The starting design is an antibody Fv that sits against a HIT domain-containing protein from Legionellales. Its CDR-H3 loop lies across target helices and loops, with CDR-H1, CDR-H2 and CDR-L1 touching alongside. All structures and binding effects here are computed, not measured.

Target: MFSIDERILNSSVFVCESRLSTVLVKNDSRFPWLLLVPRVEGVQEITQLSPKQQLVLMEEIDLFSRVLQACCEPDKLNIGALGNIVSQLHIHIVARFKTDIAWPHSVWQPLADSCSYDLQTLEIFIGRIKEQITCLSRPADLLLFPK

Starting design: VH: EVQLVESGGGLVQPGGSLRLSCAASGFTILLYDMNWVRQAPGKGLEWVGEIKRIVKSYTTHYAESVKGRFTISRDDSKNSLYLQMNSLKTEDTAVYYCARKRFRFGSAGKFVLAFDPWGQGTTVTVSS VL: DIVMTQTPLSLSVTPGQPASISCKSSQSLLASGGITGLNWVLQKPGQSPQRLIYEGLSYDSGVPDRFSGSGSGTDFTLKISRVEAEDVGVYYCMQLLEPPTFGQGTKLEIK

Structure prediction before any mutation:
């Protein structure tokens, strides 16, 4: 049965389920950071998704990128699928600022220790993400949207 | 291209009424708290009131100087903000601005609140 | 209500020289959750107010790097490292925690 790797679950907070993906916020206060995990058993690479699933995934990347842009108005987005530590397919969408700790370099390199959000801050951020999802999505884009 | 444009200002006698409008373009007001700020001739800026966004039930708050006389409303489907001014006084003479309360989530776990954008303003003159 | 007090109320500066504007709040502006509610706004002659700078840790594009903000708690400072002719206007500090309040303004002139 499909399940999300515990290392993803232990480092992130659930936001919603879209048509294909479970959407989470990575709990790393250094960067505003979404994860999309396609709910497909045994998939490690985008090429293992069907052509239809790849199209849906791209639509979801676009939607949640626009959500993060609306919440953060970043200088850039960085989008990637790595999998060198956790092999389960998951897409990173990261808001980048010229003032952030890693600029102009990637966040997928050895950096100073990560910091978790304090709980109240994380709740506020997730609340704003959900407000922007409400504005930018169609009802058919979502399967599970708590609150 | 994010813009706010006020209209509806004019000359009115004390005790009269006037309704201001603020039209937004380049963004939707749906998810933002909206504000009115005024500036009397030769004076500084004074906050007039706010109307919160739909997820906050459109709750309104007013400065004491206008409470009971002014009413803020919004129509998210028309992307517009309104200020109904009743029982006007000469002290209400000012340029009236609308402003979006912008909320941004930045790096290092910080939130930023600002009034941005501001409208160009509309002039209300209360004179006998 | 939180009272915002600016000093000086008027400032005349030779082009190319630094300028500094102080703002004090009657209560701490530290908010839980990392929220910064202090803003600096510039109103140029004949124009509407425009956003200038958030507290010094949050920079947006479109603001020249000669502007910087600093301070915490109740004491805040806006600095202009080299004043230019385009910087003329009235500078307001304001807080957005609730209800919003403004300083009296500081008029910056070129001498």
């Amino acid at each position: 049965m499909f399940s999300i790797d515990e290392r993803i679950l232990n480092s992130s907070v659930f936001v919603c389920e879209s048509r294909l993906s479970t959407v989470l916020v990575k709990n790393d206060s250094r960067f505003p950071w979404l994860l999309l995990v396609p709910r497909v058993e045994g998939v490690q690479e985008i090429t293992q998704l069907s052509p239809k699933q790849q199209l849906v995934l791209m639509e979801e990347i676009d939607l949640f990128s626009r959500v993060l842009q609306a919440c953060c108005e970043p200088d850039k987005l960085n989008i990637g699928a790595l999998g060198n530590i956790v092999s389960q397919l998951h897409i990173h969408i990261v808001a980048r600022f010229k003032t952030d700790i890693a600029w102009p370099h990637s966040v997928w390199q050895p950096l100073a220790d990560s910091c978790s959000y304090d709980l109240q801050t994380l709740e506020i951020f997730i609340g704003r993400i959900k407000e922007q999802i409400t504005c930018l999505s169609r009802p058919a884009d979502l399967l599970l949207f708590p609150k | 291209e994010v813009q706010l444009v006020e209209s509806g200002g004019g000359l009115v006698q004390p005790g009269g009424s006037l309704r201001l409008s603020c039209a937004a373009s380049g963004f939707t007001i749906l998810l933002y708290d909206m504000n009115w700020v005024r500036q009397a001739p030769g004076k500084g800026l004074e906050w007039v009131g706010e109307i919160k966004r739909i997820v906050k039930s459109y709750t309104t708050h007013y400065a004491e100087s206008v409470k009971g006389r002014f009413t803020i409303s919004r129509d998210d489907s028309k992307n517009s903000l309104y200020l109904q001014m009743n029982s006007l006084k000469t002290e209400d003479t000012a340029v009236y601005y609308c402003a979006r309360k912008r909320f941004r989530f930045g790096s290092a776990g910080k939130f930023v609140l600002a009034f941005d954008p501001w409208g160009q303003g509309t002039t209300v003159t209360v004179s006998s | 209500d939180i009272v915002m007090t600016q000093t000086p109320l008027s400032l005349s500066v030779t082009p190319g020289q630094p300028a500094s504007i102080s703002c004090k709040s009657s209560q701490s502006l530290l908010a839980s959750g990392g929220i910064t509610g202090l803003n600096w706004v510039l109103q140029k002659p004949g124009q509407s107010p425009q956003r200038l700078i958030y507290e010094g840790l949050s920079y947006d594009s479109g603001v020249p790097d000669r502007f910087s903000g600093s301070g915490s708690g109740t004491d805040f400072t806006l600095k202009i490292s080299r004043v230019e002719a385009e910087d003329v206007g009235v500078y307001y500090c304001m807080q957005l925690l609730e209800p919003p309040t403004f300083g009296q303004g500081t008029k910056l002139e070129i001498k």

Binder residues carry H: or L: for the heavy or light chain, and unprefixed residues are the target's. Numbering is sequential along each chain. Each round changes the current lead, initially the starting design.

## Round 1

Would H:G109S + L:S32R count as affinity maturation? No, predicted affinity erodes. H:Ser109 keeps the backbone hydrogen bond with Ser29 and adds contact with Tyr117, but L:Arg32 only grazes Gln120, to which serine hydrogen-bonded. H:Phe111 also leaves Thr121.

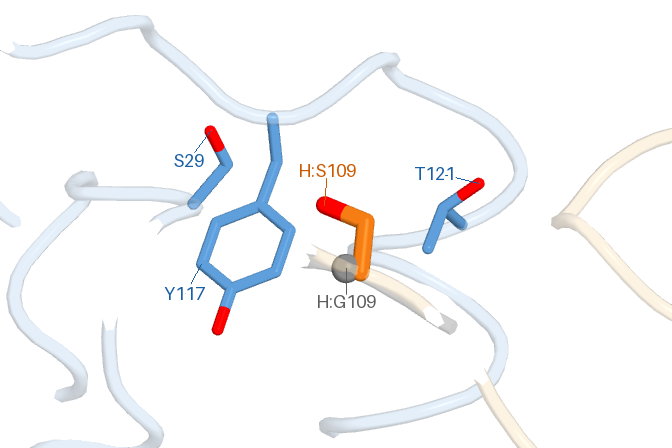
H:G109S beside Ser29, Tyr117 and Thr121, with the old side chain gray, the new one orange and target residues blue. Throughout, dashed lines are the polar contacts of just the one model drawn; a bond that most other predictions lack is treated as absent in the text.

## Round 2

Does H:R104I + H:S107V disrupt association with the target? Yes, severely, in the model. Isoleucine's side chain cannot replace H:Arg104's hydrogen bonds to the Cys72 and Glu73 backbone, and valine loses H:Ser107's contact with Phe97 and Asp100. Between them, H:Phe105 loses its backbone bond with Cys71.

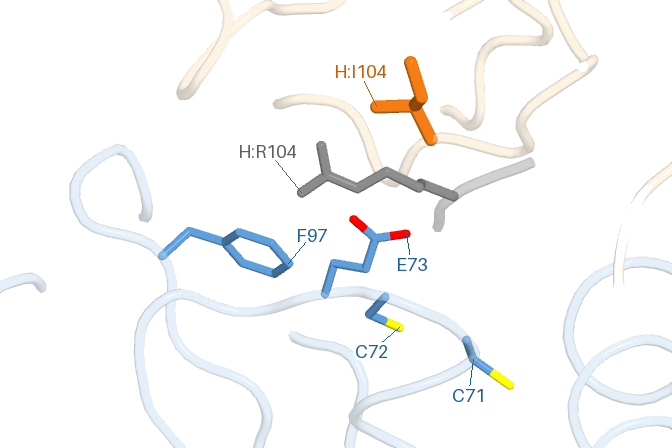
H:R104I beside Cys71, Cys72 and Glu73.

## Round 3

What does H:R104Q + L:G33P do to affinity? It is predicted to lower it. Glutamine, shorter than arginine and uncharged, merely brushes Cys71 and Cys72. Proline, which has no amide hydrogen, loses L:Gly33's backbone bond to Thr121, and neighboring L:Ser32 loses its bond to Gln120.

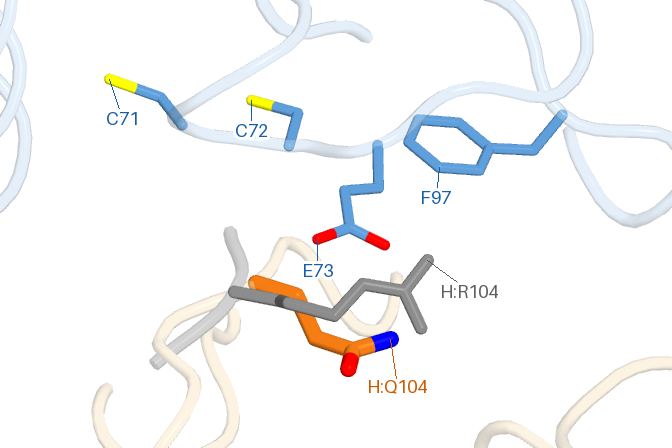
H:R104Q beside Cys71, Cys72 and Glu73.

## Round 4

Should you worry that H:V55F + H:F103D + H:A108W might wreck binding? Yes, predicted binding is far worse. The variant cannot be placed reliably, so only the old contacts offer clues. Aspartate removes a ring that rested on Ile124 and Arg128, while the bulky newcomers may crowd Glu131 and Ser29.

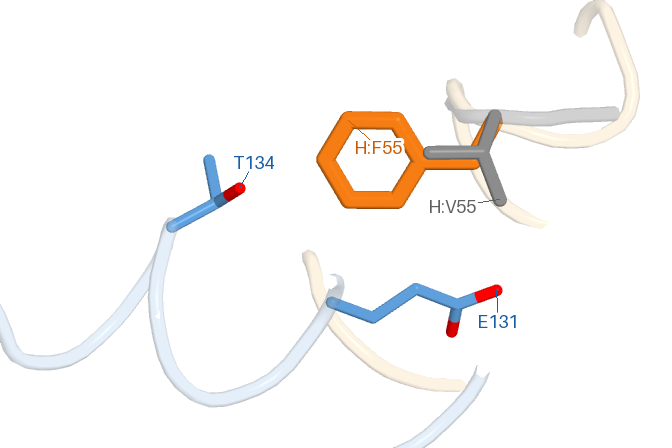
H:V55F, laid onto the earlier design's pose, beside Glu131 and Thr134.

## Round 5

Does H:L31A + H:S107G + L:G33P hold the target more firmly than the current lead? No, less firmly, by prediction. H:Ala31 trades leucine's contacts with Gln132 and Cys135 for a backbone bond to Arg128. H:Gly107 only skims Phe97, and with L:Pro33 the light chain again loses its bonds to Gln120 and Thr121.

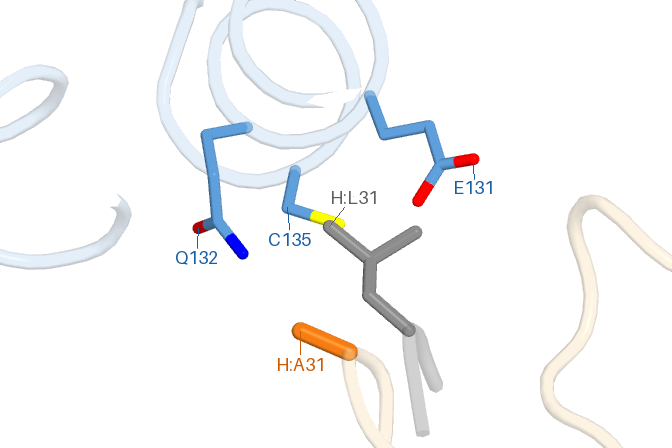
H:L31A beside Glu131, Gln132 and Cys135.

## Round 6

Is the H:L31A + H:S107P variant predicted to bind more strongly? Yes, and it becomes the current lead. H:Ala31 makes the same trade as before, while H:Pro107 keeps serine's seat against Phe97 and Asp100. Proline restricts the backbone and may steady the loop in its bound shape, though neither change is tested alone.

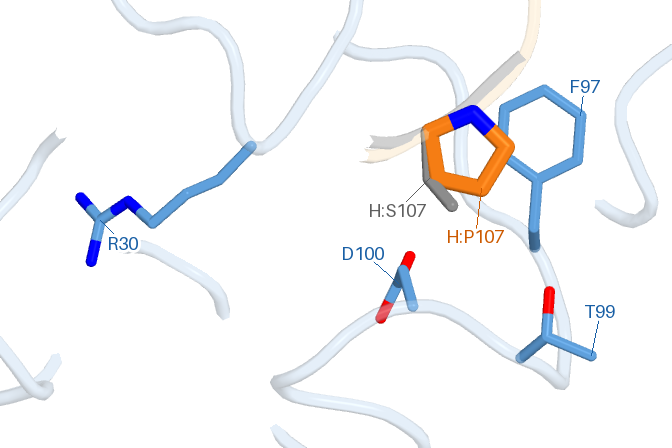
H:S107P beside Arg30, Phe97, Thr99 and Asp100.

## Round 7

Would H:Y32L + H:R104K + H:G109L mature affinity? No, computed affinity falls. H:Leu32 loses tyrosine's faint touch on Arg128 and Gln132. H:Lys104 still meets Glu73 but drops the bond to its backbone, suggesting that charge alone cannot replace arginine. H:Leu109 exchanges the Ser29 bond for packing against Pro32, Tyr117, Thr121 and Phe125, apparently displacing H:Phe105.

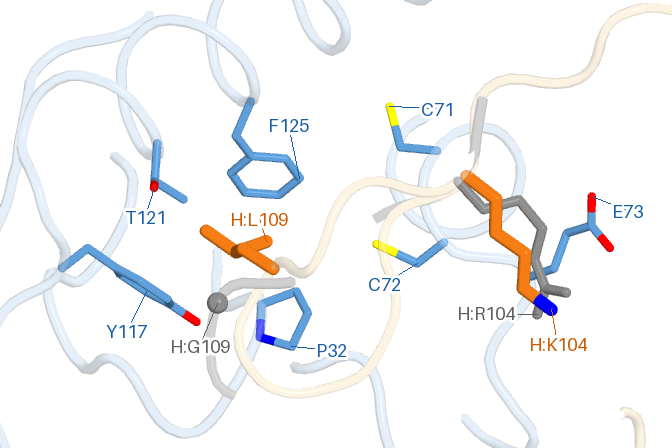
H:G109L and H:R104K among Pro32, Glu73, Tyr117, Thr121 and Phe125.

## Round 8

Does H:V55A + L:G37Y disrupt association? No, modelled association improves, and both changes carry forward. The smaller H:Ala55 still rests against Glu131, and L:Tyr37, like glycine before it, makes no lasting target contact. H:Phe105 moves from Tyr117 to Ile124. These contacts do not clearly explain the gain.

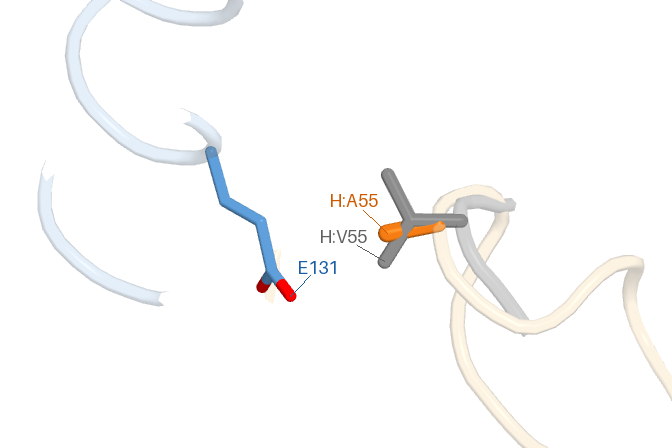
H:V55A beside Glu131.

## Round 9

What happens to affinity with H:G109N + L:S32R? It is expected to drop. H:Asn109 retains the Ser29 backbone bond and leans on Ser29 and Thr121, but adjacent H:Ala108 loses its backbone bond with Arg30. L:Arg32 touches Gln120 without serine's hydrogen bonds to Asp118 and Gln120. Added bulk may be a poor exchange here.

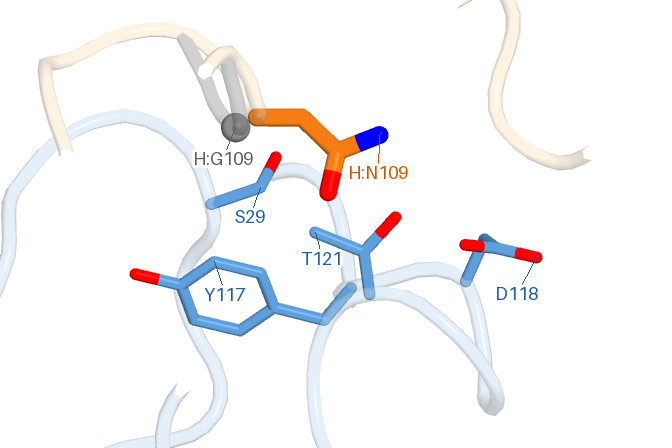
H:G109N beside Ser29, Tyr117 and Thr121.

## Round 10

Is there reason to fear that H:R102H + L:S32H harms binding? No, predicted binding is about the same, and the current lead stays. H:His102 turns the Glu73 salt bridge into a hydrogen bond, and L:His32 lies against Gln120 without serine's bonds. Gains elsewhere, including a salt bridge from H:Arg104 to Glu73, may compensate.

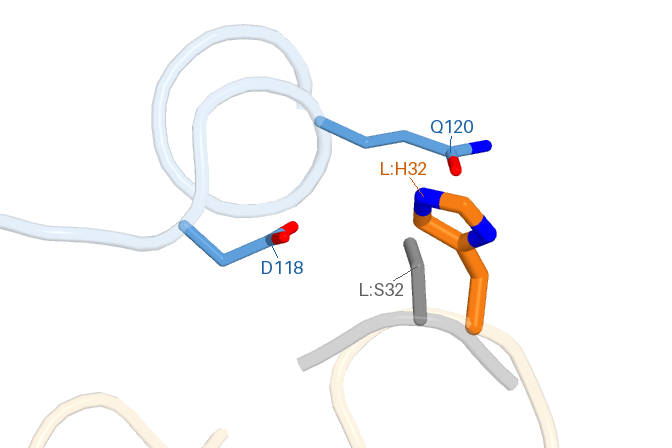
L:S32H beside Asp118 and Gln120.

## Round 11

Does H:R104E + H:P107G leave the target more firmly bound? No, far less firmly in the model. Glutamate brings negative charge toward Glu73, where arginine used to rest, and is probably repelled. Glycine gives up proline's contacts with Phe97 and Asp100. The binder shifts, and H:Phe105 loses its Cys71 bond.

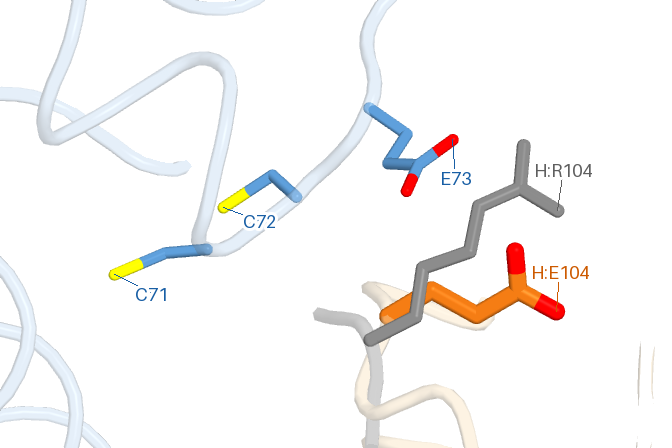
H:R104E beside Cys71, Cys72 and Glu73.

## Round 12

Is H:F105Y + H:A108D predicted to bind more strongly? No, much more weakly. H:Tyr105 leaves Ile124, Phe125 and Cys71 and hydrogen-bonds to the backbone of Ser29 and Arg30. Those were H:Ala108's partners, and H:Asp108 holds nothing steadily. The added polarity seems to rearrange the loop tip, so new hydrogen bonds need not be a net gain.

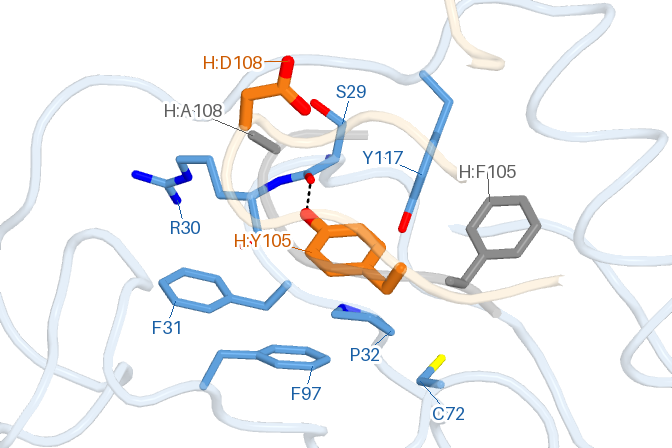
H:F105Y and H:A108D among Ser29, Arg30, Pro32, Cys72 and Phe97.

## Round 13

Would H:P107G + L:E98G be an affinity-maturing step? No, predicted affinity declines. Light-chain position 98 has no stable target contact either way. H:Gly107 reduces proline's packing against Phe97 and Asp100 to glancing touches, and H:Ala108 loses its Arg30 bond, consistent with a looser loop.

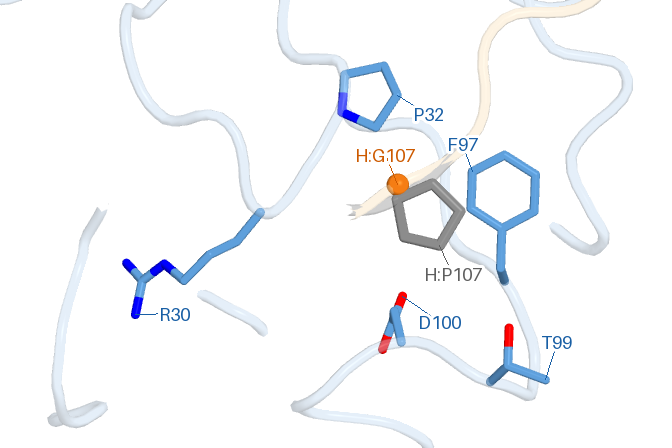
H:P107G beside Arg30, Phe97 and Asp100.

## Round 14

Does H:L30Y + H:P107N disrupt association? Yes, according to the prediction. H:Tyr30 stays against Cys135 and adds a bond to its backbone, while H:Asn107 keeps Phe97 and Asp100 and bonds to Thr99. The contacts do not explain the decline, though lost rigidity or the cost of stripping water from polar groups might.

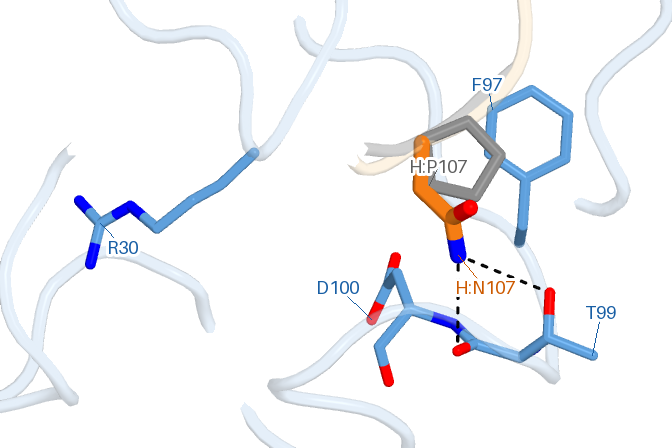
H:P107N beside Phe97, Thr99 and Asp100.

## Round 15

What does H:F103Y + H:F105H + H:G109I do to affinity? It sharply lowers predicted affinity, and no dependable pose emerges. The rings that met Ile124, Phe125 and Arg128 become more polar, and a branched side chain replaces glycine beside Ser29. Any of these could spoil the fit.

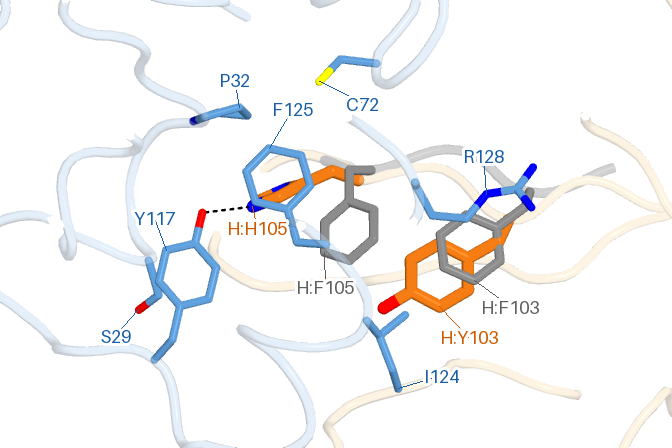
H:F105H and H:F103Y among Pro32, Tyr117, Ile124, Phe125 and Arg128.

## Round 16

Should you worry about binding with H:L30K + H:K52R + L:P99L? No, it is predicted to improve, making this the current lead. H:Lys30 lies against Cys135 as leucine did, while the other changed positions make no steady target contact. H:Phe105 moves from Ile124 back to Pro32 and Tyr117, and H:Ala31 loses its Arg128 bond. The contacts leave the cause unclear.

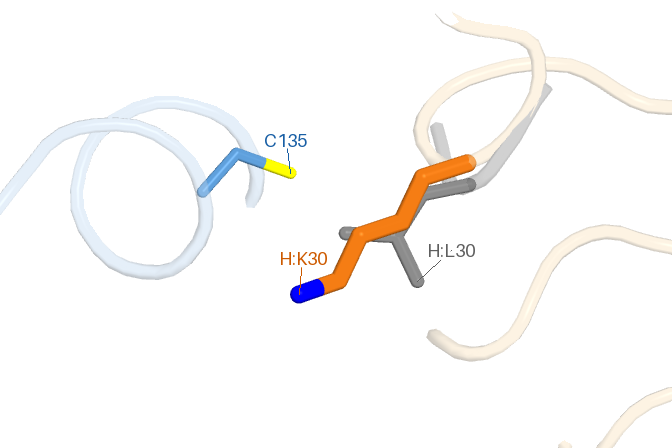
H:L30K beside Cys135.

## What the predictions favor

The best design overall combines H:L30K + H:L31A + H:K52R + H:V55A + H:S107P + L:G37Y + L:P99L, and its predicted binding is far better than the starting design's.

Final design: VH: EVQLVESGGGLVQPGGSLRLSCAASGFTIKAYDMNWVRQAPGKGLEWVGEIRRIAKSYTTHYAESVKGRFTISRDDSKNSLYLQMNSLKTEDTAVYYCARKRFRFGPAGKFVLAFDPWGQGTTVTVSS VL: DIVMTQTPLSLSVTPGQPASISCKSSQSLLASGGITYLNWVLQKPGQSPQRLIYEGLSYDSGVPDRFSGSGSGTDFTLKISRVEAEDVGVYYCMQLLELPTFGQGTKLEIK

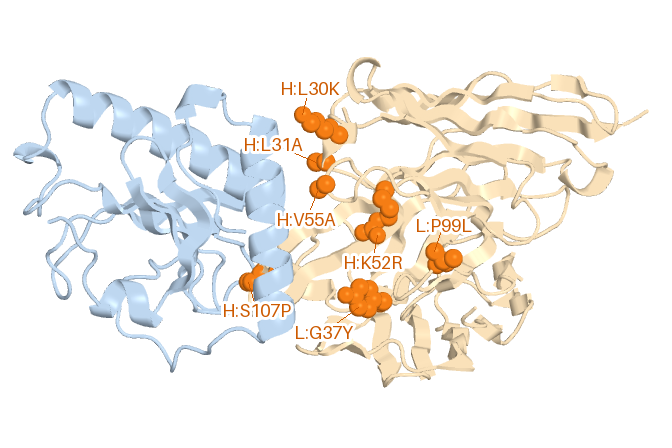
The whole final complex, with the target pale blue, the binder pale orange and side chains that differ from the start as orange spheres.

Every round combines changes, so preferences at single positions are inferences. The predictions favor an interface carried by CDR-H3. Nonpolar rings suit H:Phe103, H:Phe105 and H:Phe111, against the helix bearing Thr121, Ile124 and Phe125. Arginine suits H:Arg104, which reaches the Cys72 and Glu73 backbone, while H:Arg102 pairs with Glu73's charge and appears more tolerant of change. At the tip, they favor rigid H:Pro107 against Phe97 and Asp100, then small H:Ala108 and H:Gly109 bonding backbone to backbone with the Ser29 loop.

At the edges, the favored design keeps H:Lys30 against Cys135, H:Arg53 and H:Ala55 at Glu131, and small, polar L:Ser32 at Asp118 and Gln120. The predictions discourage replacing H:Arg104, making the central rings more polar, enlarging H:Ala108 or H:Gly109, swapping H:Pro107 for glycine, or swapping L:Gly33 for proline.